# Designing a minibinder against a RidA family protein

The target was a RidA family protein from Acidobacteriota.

Target sequence: MPPFDGQLERQGAQQRAPWTPGKARVGGPMRSGSLVFVGGIGGWYPDRRPEGPGDARRQLGDALETMKAGLERAGTSMANVLQVQVSLVEPEKNWPAVDEVFRQAFPEPRPTLSCFGTSGFRRGDGQLLQVDCIAAVE

Starting binder: NKVPIVFFGEDEEDDEITREFFAELAPLMMELERLIQEGGSEEEKDRVLAELSQLMKKKHQKKQEQWRREQ

Modelled complex:
Amino acid sequence: MPPFDGQLERQGAQQRAPWTPGKARVGGPMRSGSLVFVGGIGGWYPDRRPEGPGDARRQLGDALETMKAGLERAGTSMANVLQVQVSLVEPEKNWPAVDEVFRQAFPEPRPTLSCFGTSGFRRGDGQLLQVDCIAAVE
Amino acid sequence: NKVPIVFFGEDEEDDEITREFFAELAPLMMELERLIQEGGSEEEKDRVLAELSQLMKKKHQKKQEQWRREQ
Repeated sequence: MPPFDGQLERQGAQQRAPWTPGKARVGGPMRSGSLVFVGGIGGWYPDRRPEGPGDARRQLGDALETMKAGLERAGTSMANVLQVQVSLVEPEKNWPAVDEVFRQAFPEPRPTLSCFGTSGFRRGDGQLLQVDCIAAVE
Repeated sequence: NKVPIVFFGEDEEDDEITREFFAELAPLMMELERLIQEGGSEEEKDRVLAELSQLMKKKHQKKQEQWRREQ
């Protein structure tokens, strides 16, 4: 059912609203054990930058800032990440930027980095990557 | 026994693909937690992390198929 005023416009006609912490489906208290999953983080900048999502360097930087916020909401931090997975468009072209940004974000010892190539996410939106991670909660 | 999960973007929707992912994710996360708490080997922990990585890839592939059908 189309919503009365806005839901249709959100998907088709307008830029997405700025990133808002806490939109995650599971929300609320995040601790039920010593591990947390934070994921589904597209290479979209958190606030849908007016100039677009940018190149892979920009997109991973933005995704990691979003990931950091999600980890902090869950009561943990980037230092407790065990594994990061990056789904990446055109990995031959884009891997050097991903590798550089990852190494800057995670000093040694680093979490496991897993990367796989993908043909894309949604046509026309410019997204080049998605990030998922698993972290320990202290 | 629930694993805290934080999603953003396209994976925020409550659909069958996402529900299947969570159903498969939970036991792997619990196994990893057990290995960490009980002092499992690095090899055992790496195997579970690899399975988690494959599960995330599988979910992405299912989402791509869904998006293709919606076009």

All structures and binding effects described here were computed, and only experiments could confirm them.

## The N-terminal loop and the patch around target F37

The first candidate made four mutations in the starting binder: K2R, D14Q, F22L and L52R. Binder L52 had packed against target I134, K2 had grazed target S32 and G33, and the other two had no lasting contact. Predicted binding was much weaker, and no reliable pose emerged. Placing a charge against hydrophobic I134 was a plausible cause. The starting design remained the parent, the best design so far and the base for further mutations.

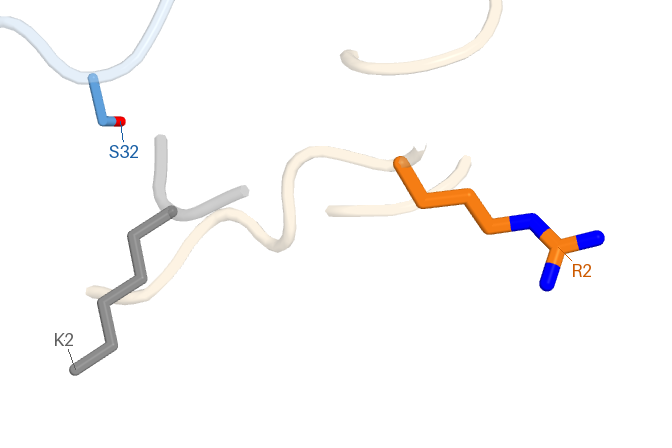
K2R near target S32, overlaid on the earlier pose, with the old side chain gray, the new one orange and target residues blue. Here and below, any dashes link polar atoms that lie close in one sampled model; some don't hold up in repeat predictions, and the text doesn't count them.

V6A and I36A shortened two side chains that had rested on target V38 and L35, respectively. Predicted binding weakened. The pose moved, binder A6 lacked valine's backbone hydrogen bonds to target F37 and G39, and A36 left the interface. Alanine probably offered too little surface at one or both sites.

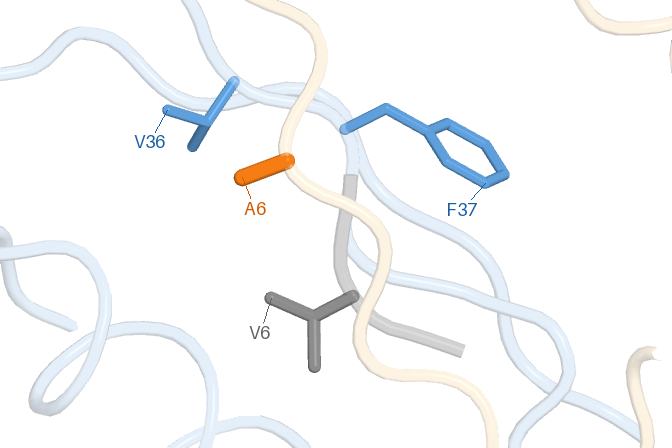
V6A beside target V36 and F37.

Next came E12Q, F21Y, M56F and K57N. Binder F21 and M56 had both packed on target F37, with M56 also reaching target Q85, D132 and I134. Binder K57 had lain against target F116, while E12 was free. This candidate also had weaker predicted binding. Binder N57 kept its contact, but Y21 only skimmed target F37 and F56 lost it, suggesting that the larger aromatics fitted this patch poorly.

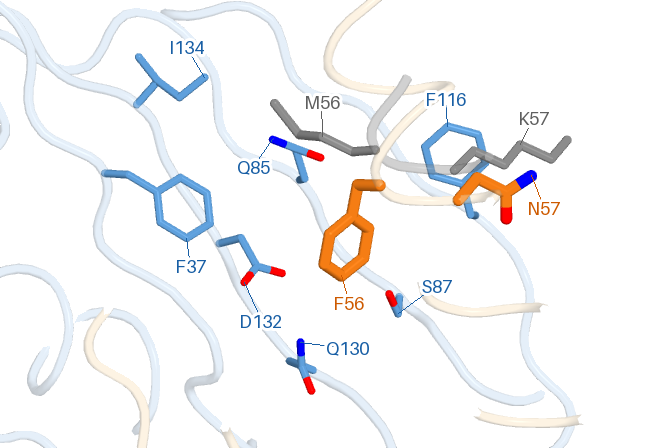
M56F and K57N with target F37, Q85, F116 and D132.

## The helix ends and the acidic loop

Another candidate combined K2E, D14W, H60W and W67Y. Binder H60 had packed on target F116, T118 and F121, and W67 on target F121 and R122, whereas K2 and D14 contributed little contact. Predicted binding fell sharply. Binder W60 lost target F116 and Y67 lost target F121, so the original rings may have suited this aromatic surface better.

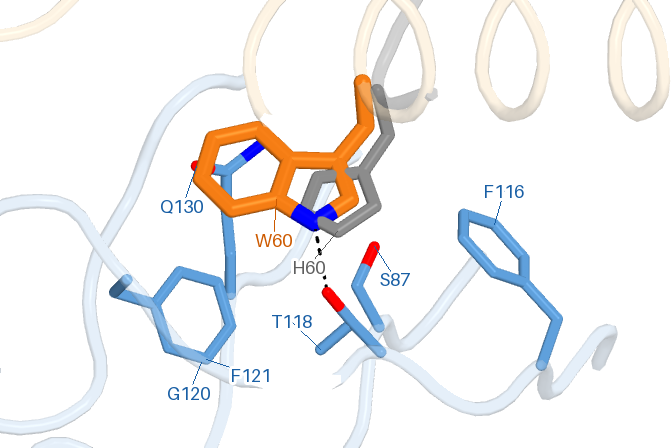
H60W among target F116, T118 and F121.

D11P, E12Y and E13I replaced acidic loop residues with no stable partners, and L32M replaced a leucine lying on target L35. The result was much weaker predicted binding. The pose shifted, but methionine retained its contact and the loop residues gained none, leaving the loss unexplained.

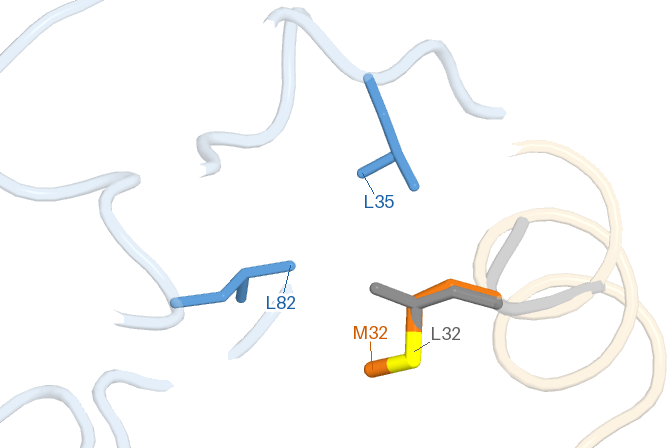
L32M near target L35 and L82.

D14Q was then tried with L25A, I36V and Q64M. Binder D14 had been free, L25 had packed on target F37, I36 on target L35, and Q64 had hydrogen-bonded to target T118, S119 and G120. Predicted binding was far weaker. Binder M64 traded those bonds for packing, A25 and V36 lost contact, and M29 slipped off target V36 and F37. Trimming the first helix probably loosened its hydrophobic face.

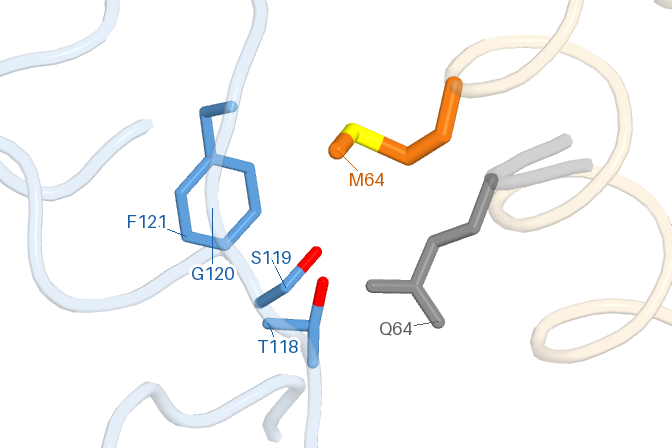
Q64M beside target T118, S119, G120 and F121.

E10M, at a position without steady contacts, was paired with L32M, again opposite target L35. The pair weakened predicted binding. Binder M32 still packed there, M10 merely brushed the target, and M56 lost target I134 as the pose moved. These contacts offered no clear explanation.

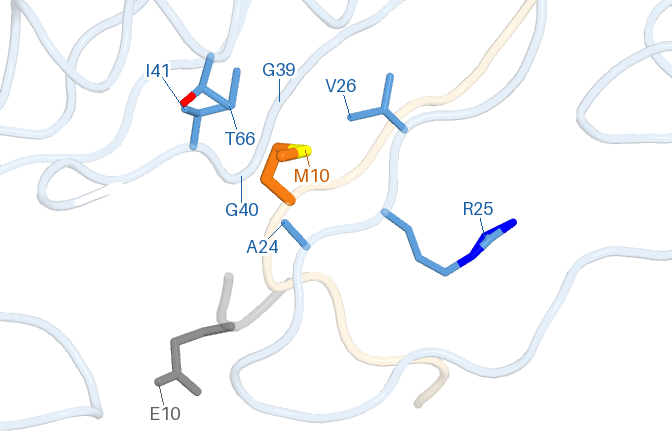
E10M near target G39, G40 and T66.

## The loop and the second helix

P4V and F8E altered a proline that had touched target R31 and a phenylalanine that had packed on target I41 and T66. Predicted binding was essentially unchanged, so the parent stayed. Binder V4, which has the backbone NH that proline lacks, hydrogen-bonded to the backbone of target L35 and F37, and E8 formed a salt bridge with target R73. These gains may only have offset the lost packing.

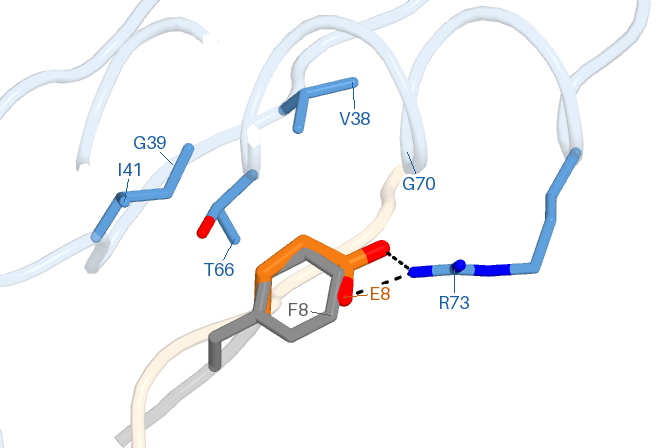
F8E with target I41, T66 and R73.

The following candidate carried E12W, E13Y, F21L and H60Y. The glutamates had been unengaged, binder F21 had rested on target F37, and H60 had hydrogen-bonded to target T118 beside F116. Predicted binding became much weaker. Both new loop aromatics found partners, but binder L21 left target F37 and Y60 lost target F116 and the bond to T118. The helical contacts probably mattered more than the added ones.

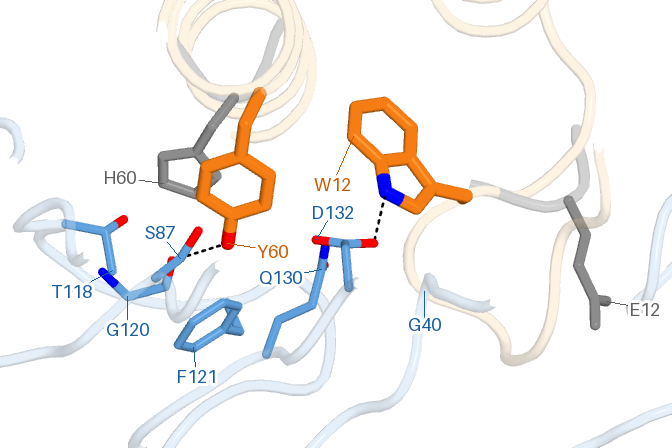
H60Y and E12W with target G40, T118, F121 and D132.

D46Q changed a residue with no persistent contact, while M56I changed the methionine spanning target F37, Q85, D132 and I134. Predicted binding was stronger, and this candidate became the parent. In an adjusted pose, binder Q46 lightly touched target T112, and I56 gave up target I134 but kept the rest. The compact, less flexible isoleucine may have fitted better, or removing a charge may have helped; neither mutation was tested alone.

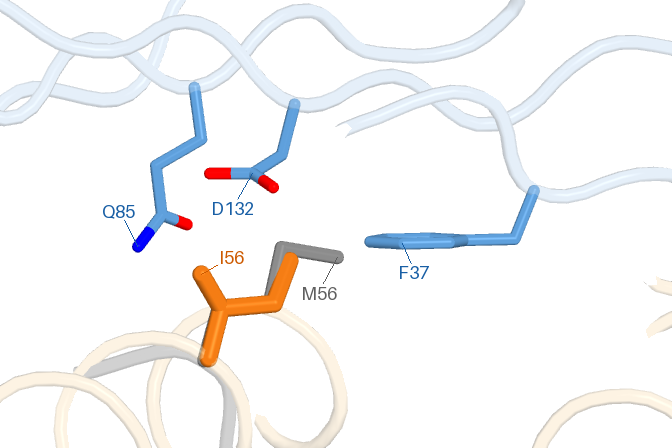
M56I against target F37, Q85 and D132.

## The turn between the helices and the N-terminal loop

The new parent received L32N, Q37L, G40R and K45R. Of the original residues, only binder L32 had a steady partner, target L35. A large drop in predicted binding followed. Binder N32 still met that leucine, and L37 just reached target S32. A polar amide against a hydrophobic side chain was one likely cost, and arginine might also have strained the turn.

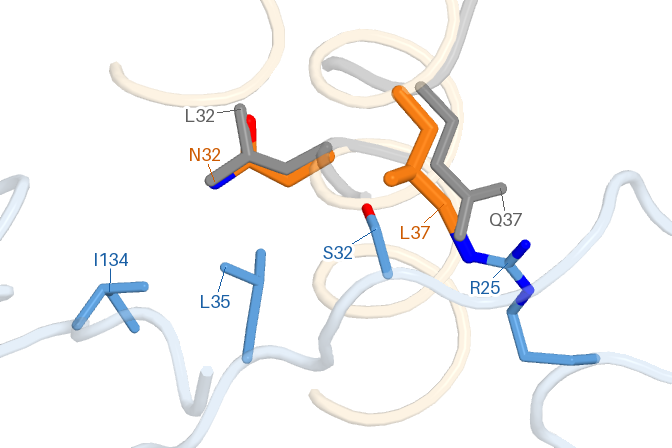
L32N and Q37L near target S32, L35 and I134.

D11F replaced an aspartate that had grazed target G40, R123 and Q130, and I36L replaced an isoleucine on target L35. Predicted binding held about level, and neither was adopted. Binder L36 preserved the hydrophobic contact. Binder F11 packed on target I41 and T66, but other loop contacts were lost, perhaps cancelling any benefit.

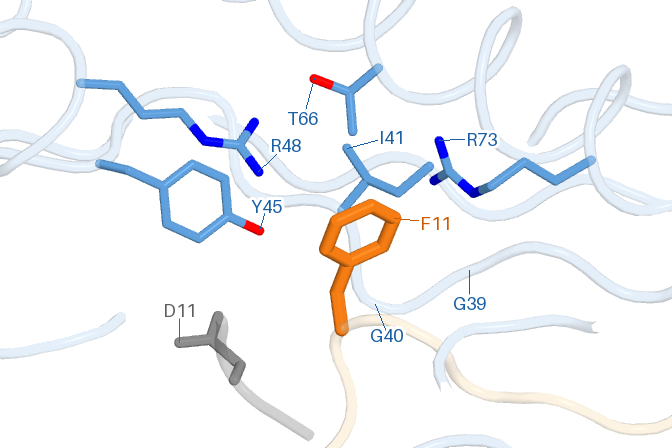
D11F near target G40, I41 and T66.

V6E, F8K, G40A and E42Y were introduced together. In this parent, binder V6 had packed on target V36 and A74, F8 had only skimmed target F37, G39 and G40, and the other two were unengaged. The combination strengthened predicted binding and became the parent. The new side chains made faint contacts at most, yet the pose shifted: binder F22 gained target M30, M29 gained target S32, and E33 hydrogen-bonded to the backbone of target S34. Releasing the loop may have let the first helix settle, although no single mutation could be credited.

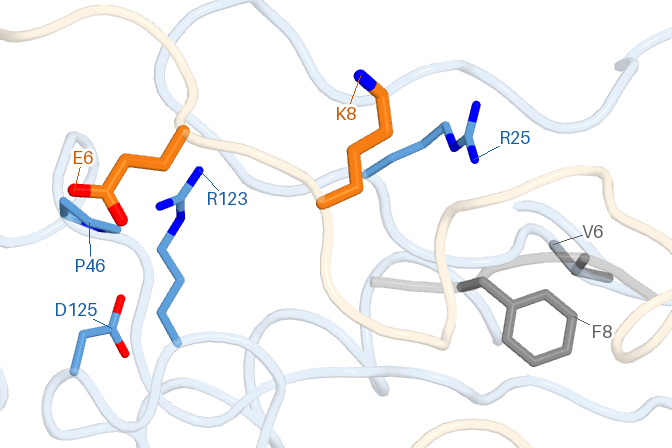
F8K and V6E with target R25, P46, R123 and D125.

## The rim of the interface

V3I, E6D, E33I and Q64K followed. Binder V3 and E6 had been free, E33 had hydrogen-bonded to target S34, and Q64 to target T118, S119 and G120. Predicted binding was much weaker, with no trustworthy pose. Isoleucine's inability to form side-chain hydrogen bonds was one possible reason, and lysine near target R122 another.

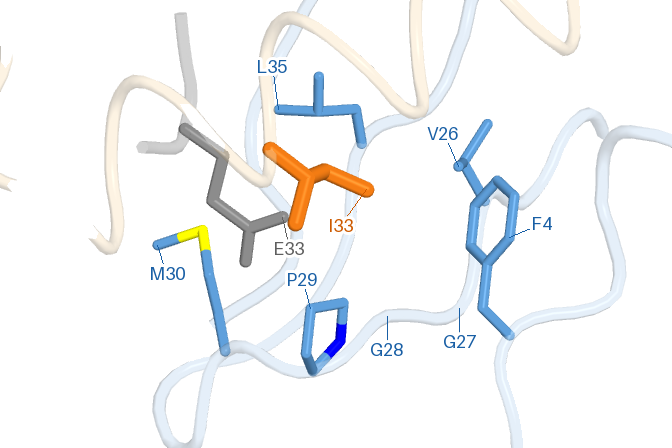
E33I with target F4, M30 and L35.

L25N and E33T changed the leucine on target F37 and the glutamate bonded to target S34. Together they greatly weakened predicted binding. Both replacements kept only glancing contacts. Asparagine was probably too polar for the aromatic ring, and threonine too short to keep the hydrogen bonds.

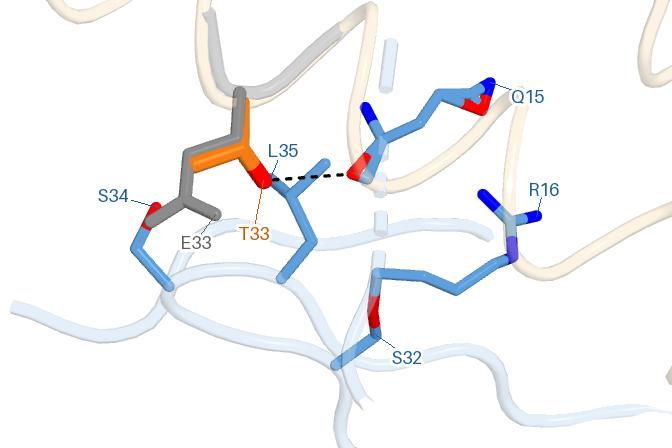
E33T near target S32, S34 and L35.

V3I and Q64M were next paired, at the free N-terminal position and the glutamine bonded to target T118, S119 and G120. Little changed in predicted binding, and the parent was retained. Binder I3 packed on target R48 and M64 on target G120. The glutamine's bonds therefore seemed replaceable, which pointed to other causes for the earlier loss with Q64M.

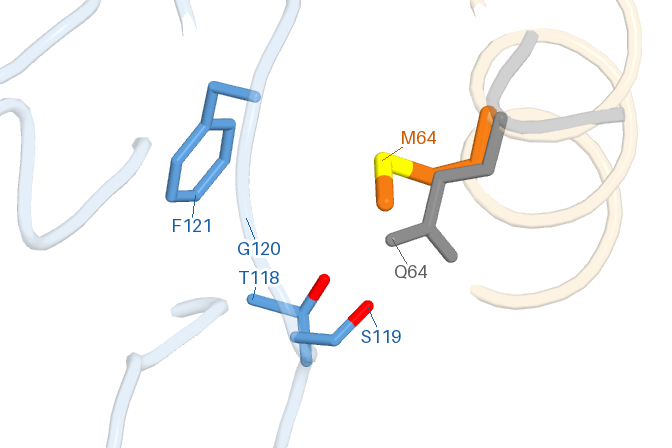
Q64M alongside target T118, S119, G120 and F121.

G9D and D11F affected a glycine without partners and an aspartate that had brushed target R25, G27 and G40. Predicted binding stayed much the same, so neither was kept. Binder D9 met target V26, and F11 now met target Y45. That phenylalanine found different partners in different candidates suggested that the loop had no fixed seat.

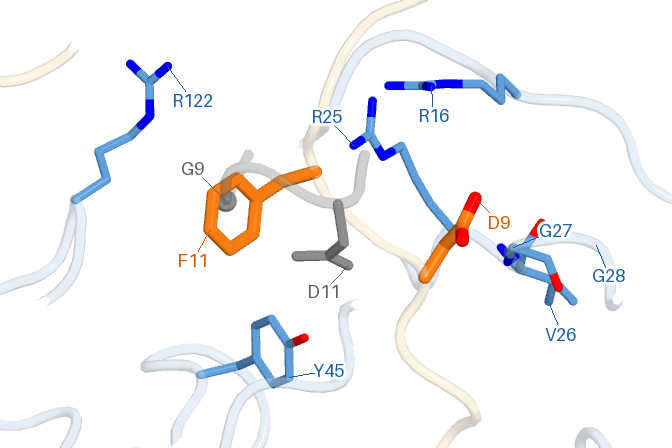
D11F and G9D near target R25, V26 and Y45.

I5V, F7Y, E33Q and Y42H altered two unengaged loop residues, the glutamate bonded to target S34, and a tyrosine grazing target T112. The candidate matched the parent in predicted binding and did not replace it. Binder Y7 packed on target Y45, and Q33 kept the bond to the backbone of target S34. Length and hydrogen bonding thus appeared more important than charge at binder position 33.

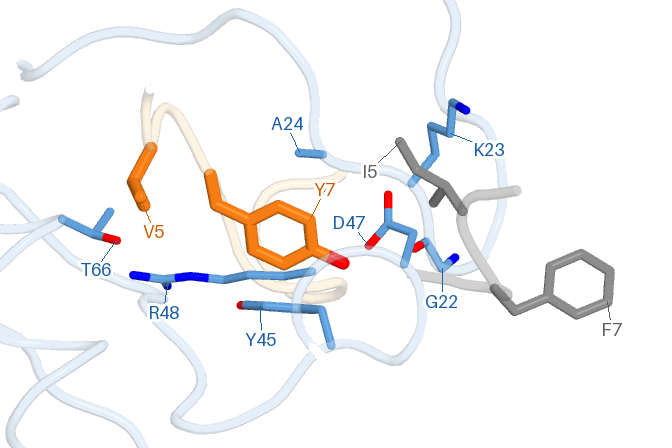
F7Y and I5V near target Y45 and T66.

V3S, M30K, S53G and I56R were combined. Binder V3 had been free and M30 had grazed target S32, while S53 had hydrogen-bonded to target Q83, Q85 and S114, and I56 had packed on target F37, Q85 and D132. Predicted binding was weaker. Binder K30 reached target Q7, but G53 kept only a backbone bond, and R56 lost target F37 without forming a salt bridge to D132. Losing the hydroxyl and the hydrophobic packing probably both contributed.

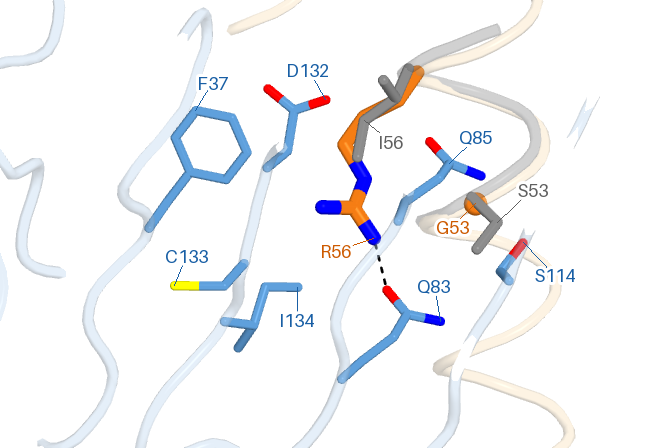
I56R and S53G with target F37, Q83, Q85, S114 and D132.

## What the target asks of a binder

The best design carried V6E, F8K, G40A, E42Y, D46Q and M56I. Its modelled interface was confident, and its predicted binding was stronger than that of the starting binder.

Final binder: NKVPIEFKGEDEEDDEITREFFAELAPLMMELERLIQEGASYEEKQRVLAELSQLIKKKHQKKQEQWRREQ

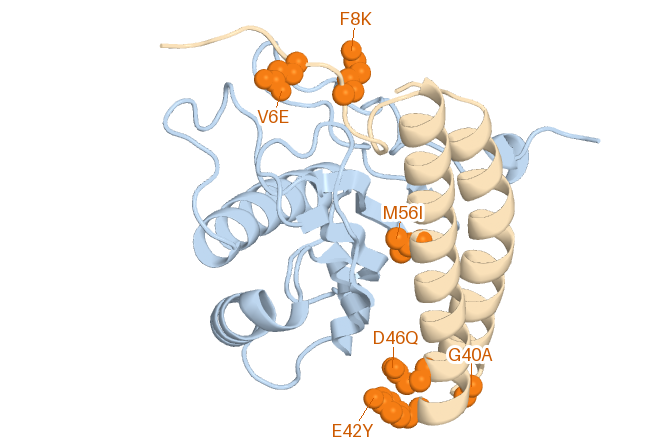
The final complex, with the target pale blue, the binder pale orange and the mutated side chains as orange spheres.

The predictions favored a hydrophobic face covering target L35, F37 and I134, supplied by binder F21, F22, L25, M29, L32, L52 and I56. At binder position 56, isoleucine and methionine kept contact with target F37, whereas phenylalanine and arginine did not.

Around that face, they favored glutamate or glutamine at binder position 33 for target S34, and serine at 53 for target Q83, Q85 and S114. Binder H60 and W67 suited the surface from target F116 to R122, while position 64 accepted glutamine or methionine.

Although these mutations were tested only in groups, the predictions argued against small or polar replacements in the hydrophobic face, short side chains at binder position 33 and larger rings at 60. Extra contacts from the N-terminal loop brought no predicted gain, and the final interface rested almost entirely on the two helices.